# Side-chain preferences of a minibinder against a DUF35 domain-containing protein

The surface covered by the binder is a set of β-strands bordered by loops, on a DUF35 domain-containing protein from Actinomycetes. It presents aliphatic and aromatic side chains, exposed backbone groups and, at one edge, a loop bearing charged residues. The binder is a helical miniprotein of 74 residues.

Target sequence: MARPTEETAPEPPRIWEKTGGGAVLIGWACGQCGQRGLPRQYFGCERCGAPREDISESALAARGVLRSSASIERHAVWPVPFLMGEVELDDGPIVHSFLSAETAWEPGMRVAGDADDLSREPYLIFVLEEKPHGTHH

Starting binder sequence: DERRERLRRFAAILAEAAEAGGDLEYIEIAFSGALSYMRIQLEKGRSREQIIRQAAENFNVSEEIARRLYDEIL

Co-folded model of the target and the binder:
Amino acid sequence: MARPTEETAPEPPRIWEKTGGGAVLIGWACGQCGQRGLPRQYFGCERCGAPREDISESALAARGVLRSSASIERHAVWPVPFLMGEVELDDGPIVHSFLSAETAWEPGMRVAGDADDLSREPYLIFVLEEKPHGTHH
Amino acid sequence: DERRERLRRFAAILAEAAEAGGDLEYIEIAFSGALSYMRIQLEKGRSREQIIRQAAENFNVSEEIARRLYDEIL
């Protein structure tokens, strides 16, 4: 029995979700060459040209390495300074997303997406990756 | 440095799209995907014009936005 779609709201596509293993981004994978990407799409594989039937939805862990960061100090539309970063996900894709203001960011730091549960706070924001007990692994 | 300036320009592109009605959460990920798409198409030897036009179609963005994103992959 196919799982029914309980969400019929047409406006916001599902971008990420929280799992037992942390936040994941909802993307795609190519069944022919293994290319992964974001966001979910079915127009075909950007690398090998495989058609839509070879493209499947794939959950990509929102974890990776910070490649660069910038503080945006002035903006006509958005308030206050905010931080953005270029994150190379462990699963391959690179994303440009918001960073928390918790630390002085430097290239090479590990980051993870935080599943924000503040009321209707829709943003996935990247924070310092919390290390499990036994951080030497 | 150059990476920091690219992030600033990306943020400007994102903000302009959000102001025009784009869903910010979605477009930050979609525009990231478009950059990856464009870099791969460039690697495959496609021309600037082909890349911009196809990215605009595939990611449902204006050719103006696609052009600005393209300028960030070089």

Binder helix 1 lies across target residues Ser68 to Ile72 and Met84, extending to Trp78. Helix 2 runs from target Ile15 and Trp16, past the strand containing His96, to Glu46 and Arg47, while helix 3 meets target Pro39 and Phe43.

Each variant is built from and compared with the reference, the best design so far, which is initially the starting binder. All effects are computational: structures and outcomes alike come from prediction rather than from an assay.

## Variant 1

Arg8Tyr and Ala11Leu in helix 1, with Leu24Phe and Tyr37Ile in helix 2, are predicted to diminish binding sharply. Tyr8 gains a hydrogen bond to the backbone of target Ser71, and Leu11 and Phe24 both reach target Met84. However, binder Leu14 loses Met84, and Ile37 lacks the tyrosine's contact with target Phe43. Crowding or lost aromatic packing may be responsible, but the effects cannot be separated.

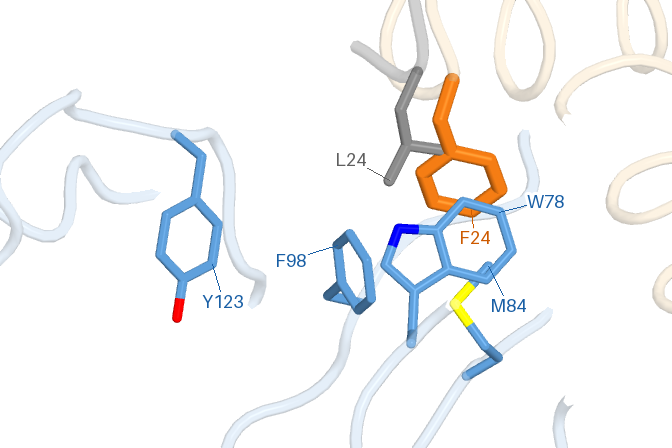
Leu24Phe, with the old side chain in gray, the new one in orange, and target Trp78, Met84, Phe98 and Tyr123 in blue. Dashes in these pictures mark polar contacts in a single prediction; the discussion ignores those that don't recur across predictions.

## Variant 2

A large fall in predicted binding follows Leu24Ile, Tyr26Met, Ser32Tyr and Ile40Gln, all in helix 2. Tyr32 trades the serine's hydrogen bond to the backbone of target His96 for one to target Glu86. Ile24, Met26 and Gln40 give up target Phe98, Ile15 and Arg47, respectively, suggesting a looser fit along the whole helix.

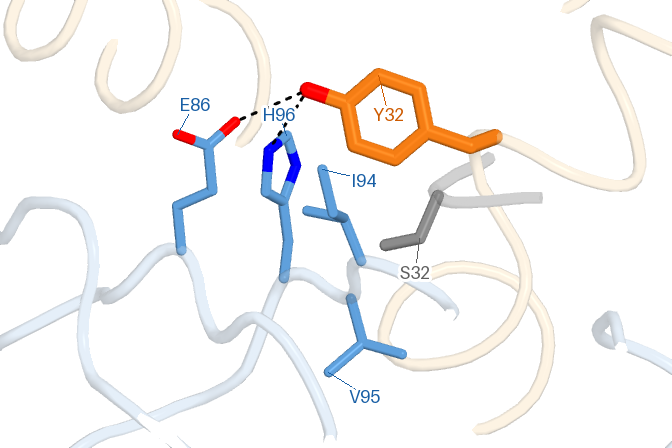
Ser32Tyr beside target Glu86, Ile94, Val95 and His96.

## Variant 3

Leu14Tyr, in helix 1, leaves predicted binding essentially unchanged. The tyrosine preserves the leucine's contacts with target Trp78 and Met84 and adds a hydrogen bond to the backbone of target His96. That bond may only repay the cost of removing water from the hydroxyl, and the mutation is not retained.

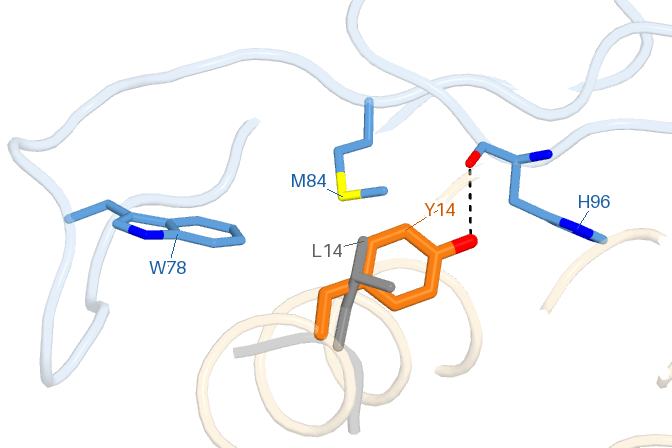
Leu14Tyr with target Trp78, Met84 and His96.

## Variant 4

Asn58Met, in helix 3, is predicted to make little difference to binding. Methionine rests against target Phe43, as asparagine does, while binder Tyr37 and Phe59 lose contact with that ring. The more hydrophobic side chain appears merely to redistribute the packing.

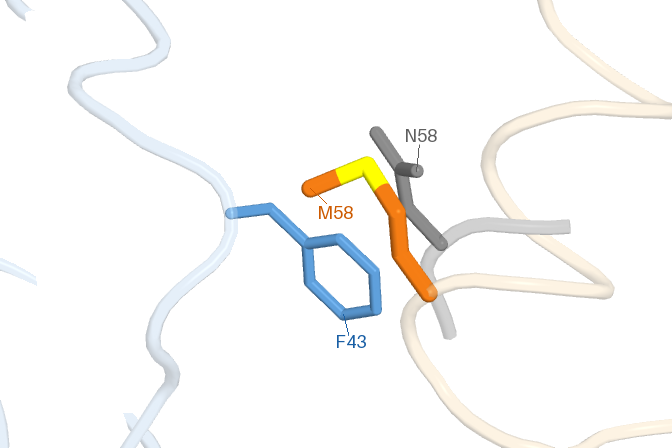
Asn58Met next to target Phe43.

## Variant 5

Glu28Met, in helix 2, is predicted to boost binding. The glutamate hydrogen-bonds to target Ser97 and touches Phe98, whereas methionine lies along target His96, Ser97 and Phe98. A flexible nonpolar chain probably suits this strand better than a carboxylate, which is costly to shield from water. Elsewhere, binder Arg3, Ala11 and Glu25 gain hydrogen bonds to target Arg67, His75 and Leu124, respectively. This variant becomes the reference.

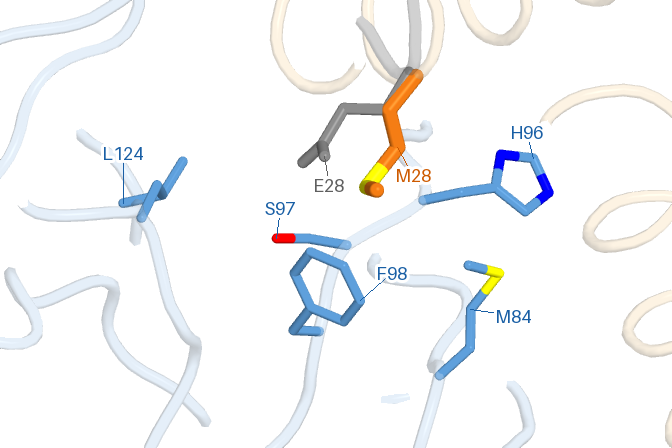
Glu28Met among target Met84, His96, Ser97, Phe98 and Leu124.

## Variant 6

Together, Arg8Leu, Ala15Gly and Ala18Leu in helix 1 and Ile29Met in helix 2 are predicted to boost binding. Met29 keeps the isoleucine's contacts with target Ile15 and Leu38 and extends to target Leu25, Pro39 and Val95. Leu18 reaches target Val77, where alanine has no stable partner. Leu8 and Gly15 only graze the surface, and the arginine's hydrogen bond to target Ser71 disappears.

Fuller coverage of hydrophobic surface is a plausible explanation, although no single mutation can be credited. All four join Met28 in the new reference.

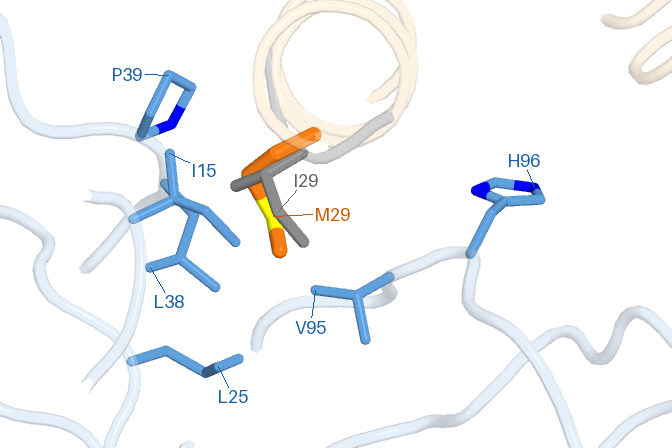
Ile29Met with target Ile15, Leu25, Leu38, Pro39, Val95 and His96.

## Variant 7

Predicted binding drops steeply with Ala11Leu, Asp23Ile, Ser32His and Phe59Met. His32 still hydrogen-bonds to target His96 but leaves Val95. Ile23, in the loop before helix 2, loses target Pro12, and Met59 loses target Pro39. The binder also shifts on the surface, perhaps because the larger residues at positions 11 and 32 do not fit its previous placement.

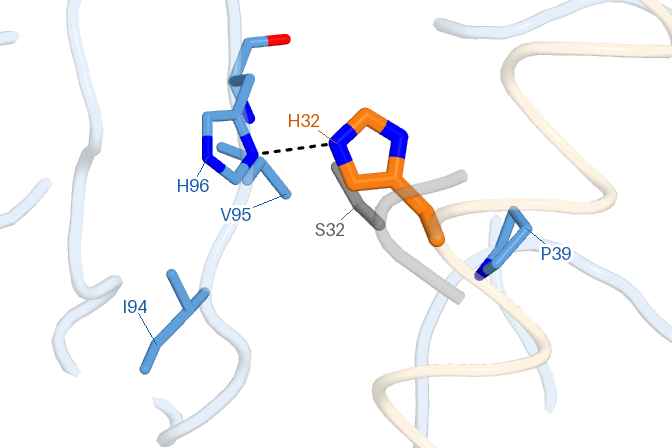
Ser32His near target Pro39, Ile94, Val95 and His96.

## Variant 8

The combination of Arg4Ile, Leu7Phe, Leu24Lys and Ala30Thr is predicted to diminish binding. In helix 1, Phe7 retains the leucine's partners and adds target His96, while binder positions 4 and 30 remain marginal. Lys24 still lies against target Trp78 and Phe98, so a charge now occupies a site that leucine fills in the reference. This may be unfavorable, but the contacts identify no clear cause.

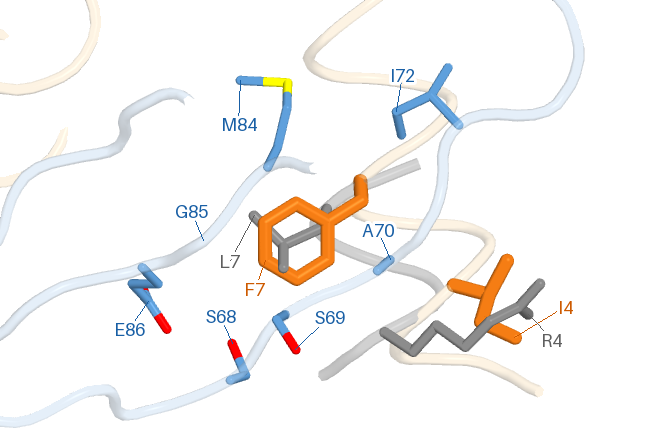
Leu7Phe and Arg4Ile with target Ser68, Ser69, Ala70, Met84 and Gly85.

## Variant 9

With Phe10Tyr, Asp23Ile, Gln41Tyr and Asn58Lys, binding is expected to diminish. Tyr10 keeps target Met84 and His96 as neighbors, and Lys58 keeps target Phe43. Tyr41 touches target Glu46 without the glutamine's hydrogen bond to its backbone, and Ile23 again loses target Pro12. These losses may contribute, along with reduced packing by binder Met28 and Met29.

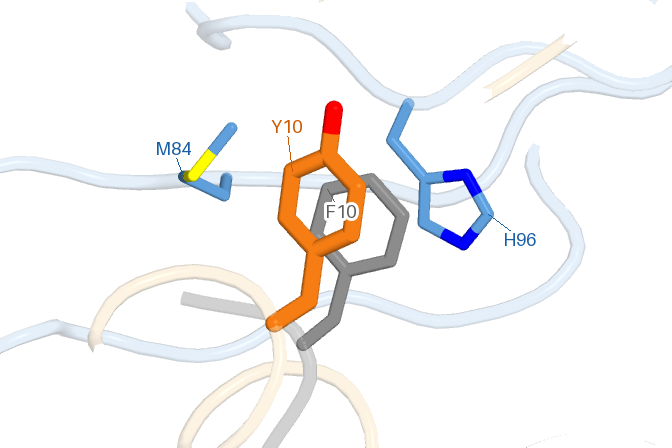
Phe10Tyr beside target Met84 and His96.

## Variant 10

Arg3Lys, Leu7Phe, Tyr26Phe and Gly33Gln are predicted to diminish binding greatly. Lys3 loses the hydrogen bond to the backbone of target Arg67, although both phenylalanines broaden their contacts. Gln33 introduces a side chain against target Leu38 and Pro39 and bonds to the Ile94 backbone. Farther along helix 2, binder Ser36 and Tyr37 lose their links to target Glu46 and Phe43, respectively, suggesting that added bulk disturbs the seating of the helix.

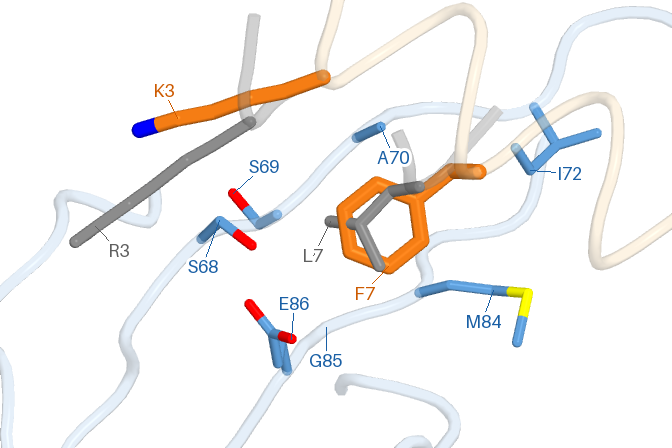
Leu7Phe and Arg3Lys with target Ser68, Ser69, Ala70, Met84, Gly85 and Glu86.

## Variant 11

The charge reversal Glu19Lys has no appreciable effect on predicted binding. Glutamate contacts target Ala76 from the end of helix 1, and lysine only brushes it. This peripheral contact seems to contribute little, and the reference stands.

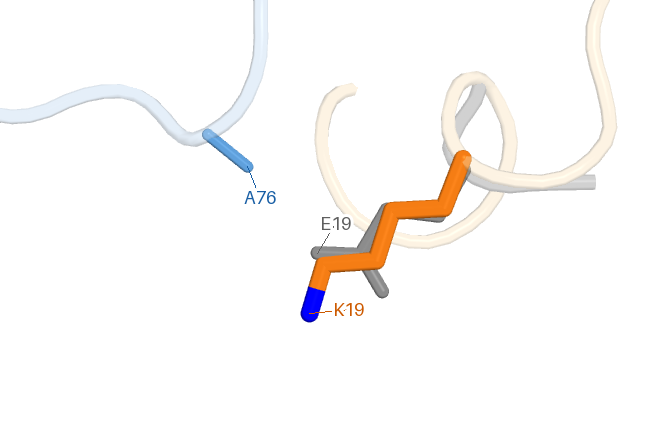
Glu19Lys near target Ala76.

## Variant 12

Glu25Asp, early in helix 2, is predicted to diminish binding. Aspartate preserves the charge and the hydrogen bond to target Trp16, but loses contact with target Tyr123 and the bond to the Leu124 backbone. Being one methylene shorter, it probably spans these partners less readily than glutamate.

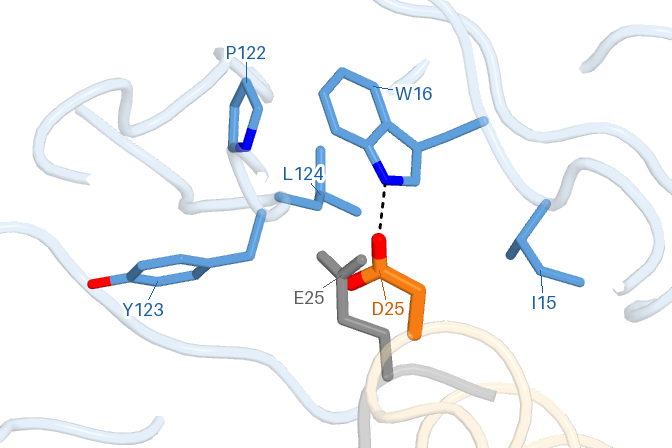
Glu25Asp with target Ile15, Trp16, Tyr123 and Leu124.

## Variant 13

Modelled binding diminishes with Leu8Gln, Ala30Trp, Tyr37Asn and Asn58Tyr. Gln8 and Trp30 make firmer contact with target Ile72 and Pro39, respectively, and Tyr58 stays against target Phe43. However, Asn37 loses Phe43 and binder Met29 loses target Val95. The gains may not compensate for this missing hydrophobic packing.

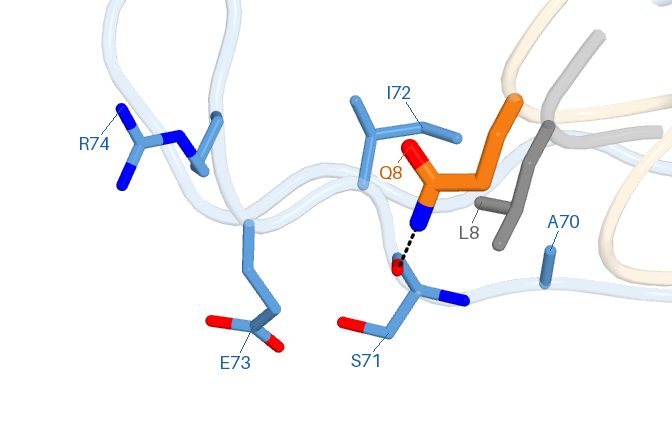
Leu8Gln alongside target residues Ala70 to Arg74.

## Variant 14

Ser32Thr, in the middle of helix 2, is predicted to diminish binding. Threonine remains against target Val95 but loses the serine's hydrogen bonds to the backbone and side chain of target His96. Binder Met28 also loses His96. Since the hydroxyl is retained, the added methyl group probably prevents it from taking up a suitable position in a confined site.

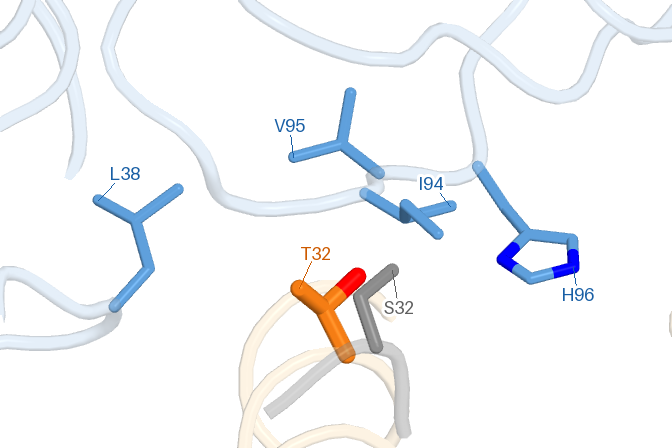
Ser32Thr beside target Leu38, Ile94, Val95 and His96.

## Variant 15

Arg4His, Leu8Phe, Glu25Asp and Tyr37Gln jointly diminish predicted binding. His4 settles against target Ala70, and Phe8 against target Ile72 and Arg74. Here Asp25 keeps the hydrogen bonds to target Trp16 and Leu124, so the shorter chain can reach both in some settings. Gln37 loses target Phe43, a possible cause shared with the isoleucine and asparagine replacements, though none is tested alone.

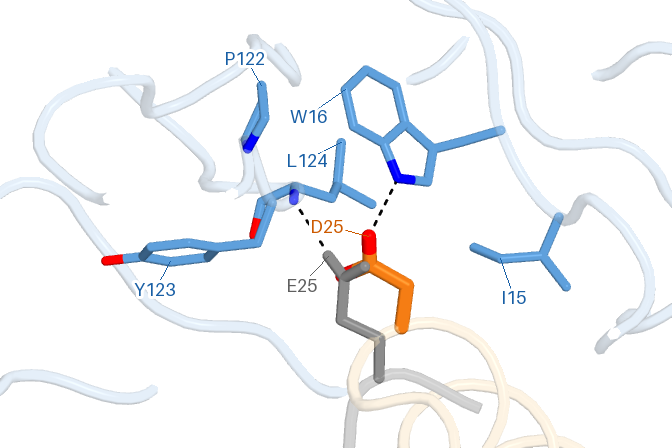
Glu25Asp among target Ile15, Trp16, Pro122, Tyr123 and Leu124.

## Variant 16

Arg4Leu, Leu7Gln, Leu8Phe and Asp23Gln are predicted to diminish binding severely. Gln7 hydrogen-bonds to target Ser68 and His96 but gives up the leucine's contacts with target Ser69 and Met84. Leu4 and Phe8 gain packing, Gln23 retains target Pro12, and binder Met29 loses target Leu25 and Leu38. The new polar bonds may be a poor exchange for nonpolar contact at position 7.

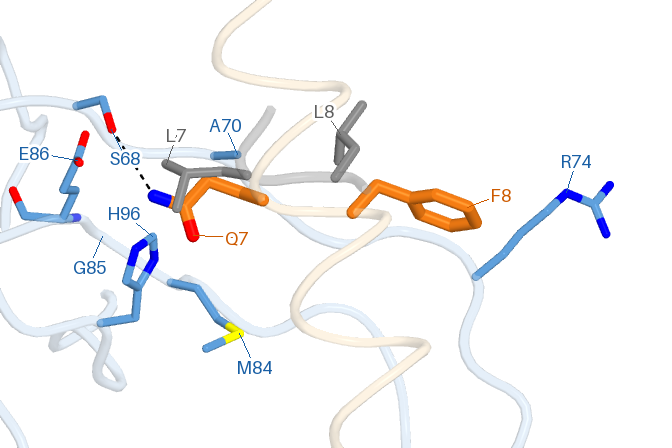
Leu7Gln and Leu8Phe with target Ser68, Ala70, Arg74, Met84 and His96.

## Variant 17

Predicted binding holds steady with Arg3Glu, near the start of helix 1. Glutamate still touches target Ser68 and removes the positive charge close to target Arg67, but forfeits the hydrogen bond to that residue's backbone. The effects may cancel, or both may be small. The mutation is not carried forward.

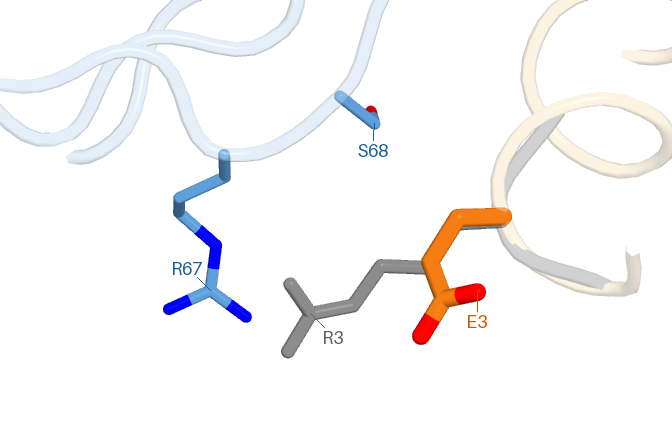
Arg3Glu next to target Arg67 and Ser68.

## Variant 18

Asp23Glu, Leu24Ile, Glu25Asp and Tyr26Glu leave predicted binding about level with the reference, which is kept. Ile24 maintains contact with target Trp78 and Phe98, and Asp25 bonds to target Trp16 and Leu124. Glu23 leaves target Pro12 and approaches the like-charged target Glu121, Glu26 loses target Pro13, and binder Ser32 loses its bond to the side chain of target His96. The contacts do not readily explain why these losses are tolerated.

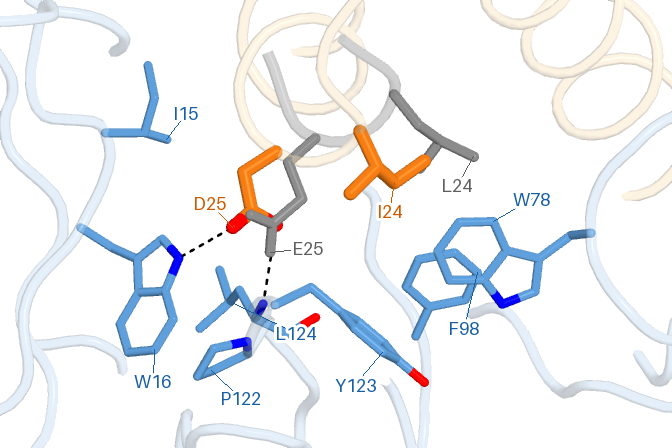
Glu25Asp and Leu24Ile with target Trp16, Trp78, Phe98, Tyr123 and Leu124.

## Variant 19

Leu14Arg, in helix 1, is predicted to diminish binding. In the reference, the leucine only skims target His75 and Met84. Arginine reaches target Trp78, but binder Phe10 loses target Met84 and binder Leu24 loses target Phe98. Given the earlier tolerance of tyrosine here, a long, charged chain may be what unsettles this hydrophobic cluster.

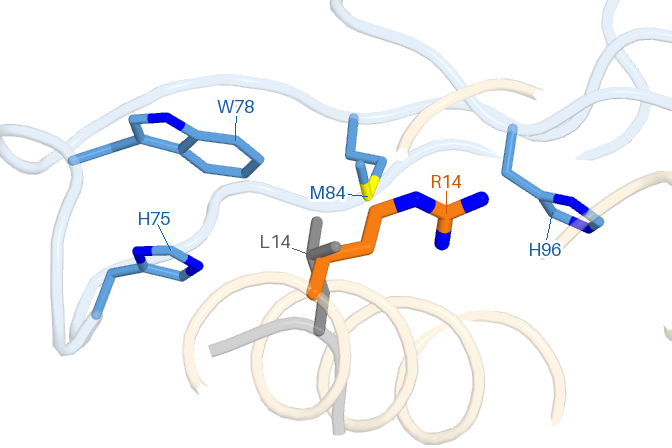
Leu14Arg among target His75, Trp78, Met84 and His96.

## The resulting design

The best design overall is variant 6, which carries Arg8Leu, Ala15Gly, Ala18Leu, Glu28Met and Ile29Met. It is predicted to bind far better than the starting binder, and its interface is modelled with confidence.

Final binder sequence: DERRERLLRFAAILGEALEAGGDLEYIMMAFSGALSYMRIQLEKGRSREQIIRQAAENFNVSEEIARRLYDEIL

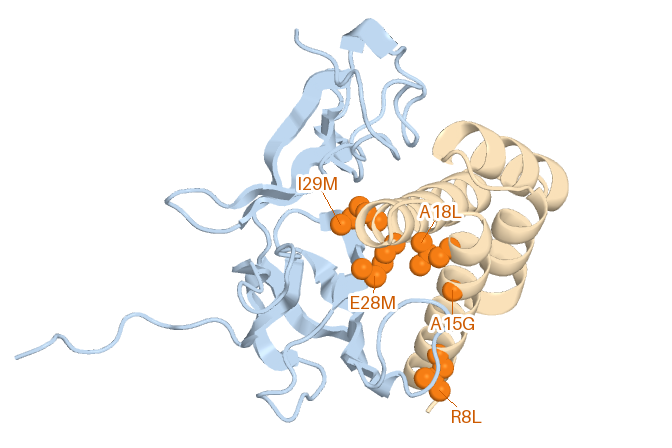
The final complex, with the target in pale blue, the binder in pale orange and the side chains that differ from the start as orange spheres.

## What the target wants from a binder

The predictions favor flexible hydrophobic side chains at the center of helix 2. Methionine at position 28, against target His96 to Phe98, is the only improvement traced to a single mutation. Met29, in the patch around target Leu38, and Leu18, against target Val77, are supported as part of a group. The preferred design also keeps nonpolar Leu7, Phe10 and Ala11 over target Met84, and Leu24 against target Trp78 and Phe98.

Among polar residues, the predictions favor a small serine at position 32 for bonding to target His96, and glutamate at 25 for bridging target Trp16 and Leu124, although aspartate is tolerated in one combination. Less direct evidence supports an aromatic residue at 37 against target Phe43. Binder Ser36, Gln41, Glu43 and Lys44 complete the interface through polar interactions with target Glu46 and Arg47.

The predictions disfavor enlarging Ser32 or placing arginine at 14. From combined mutations only, they also argue against bulk at 7, 11 and 33 and polar or charged residues at 7 and 24. Charge reversals at peripheral positions 3 and 19 change little, and additional contacts do not by themselves imply stronger predicted binding.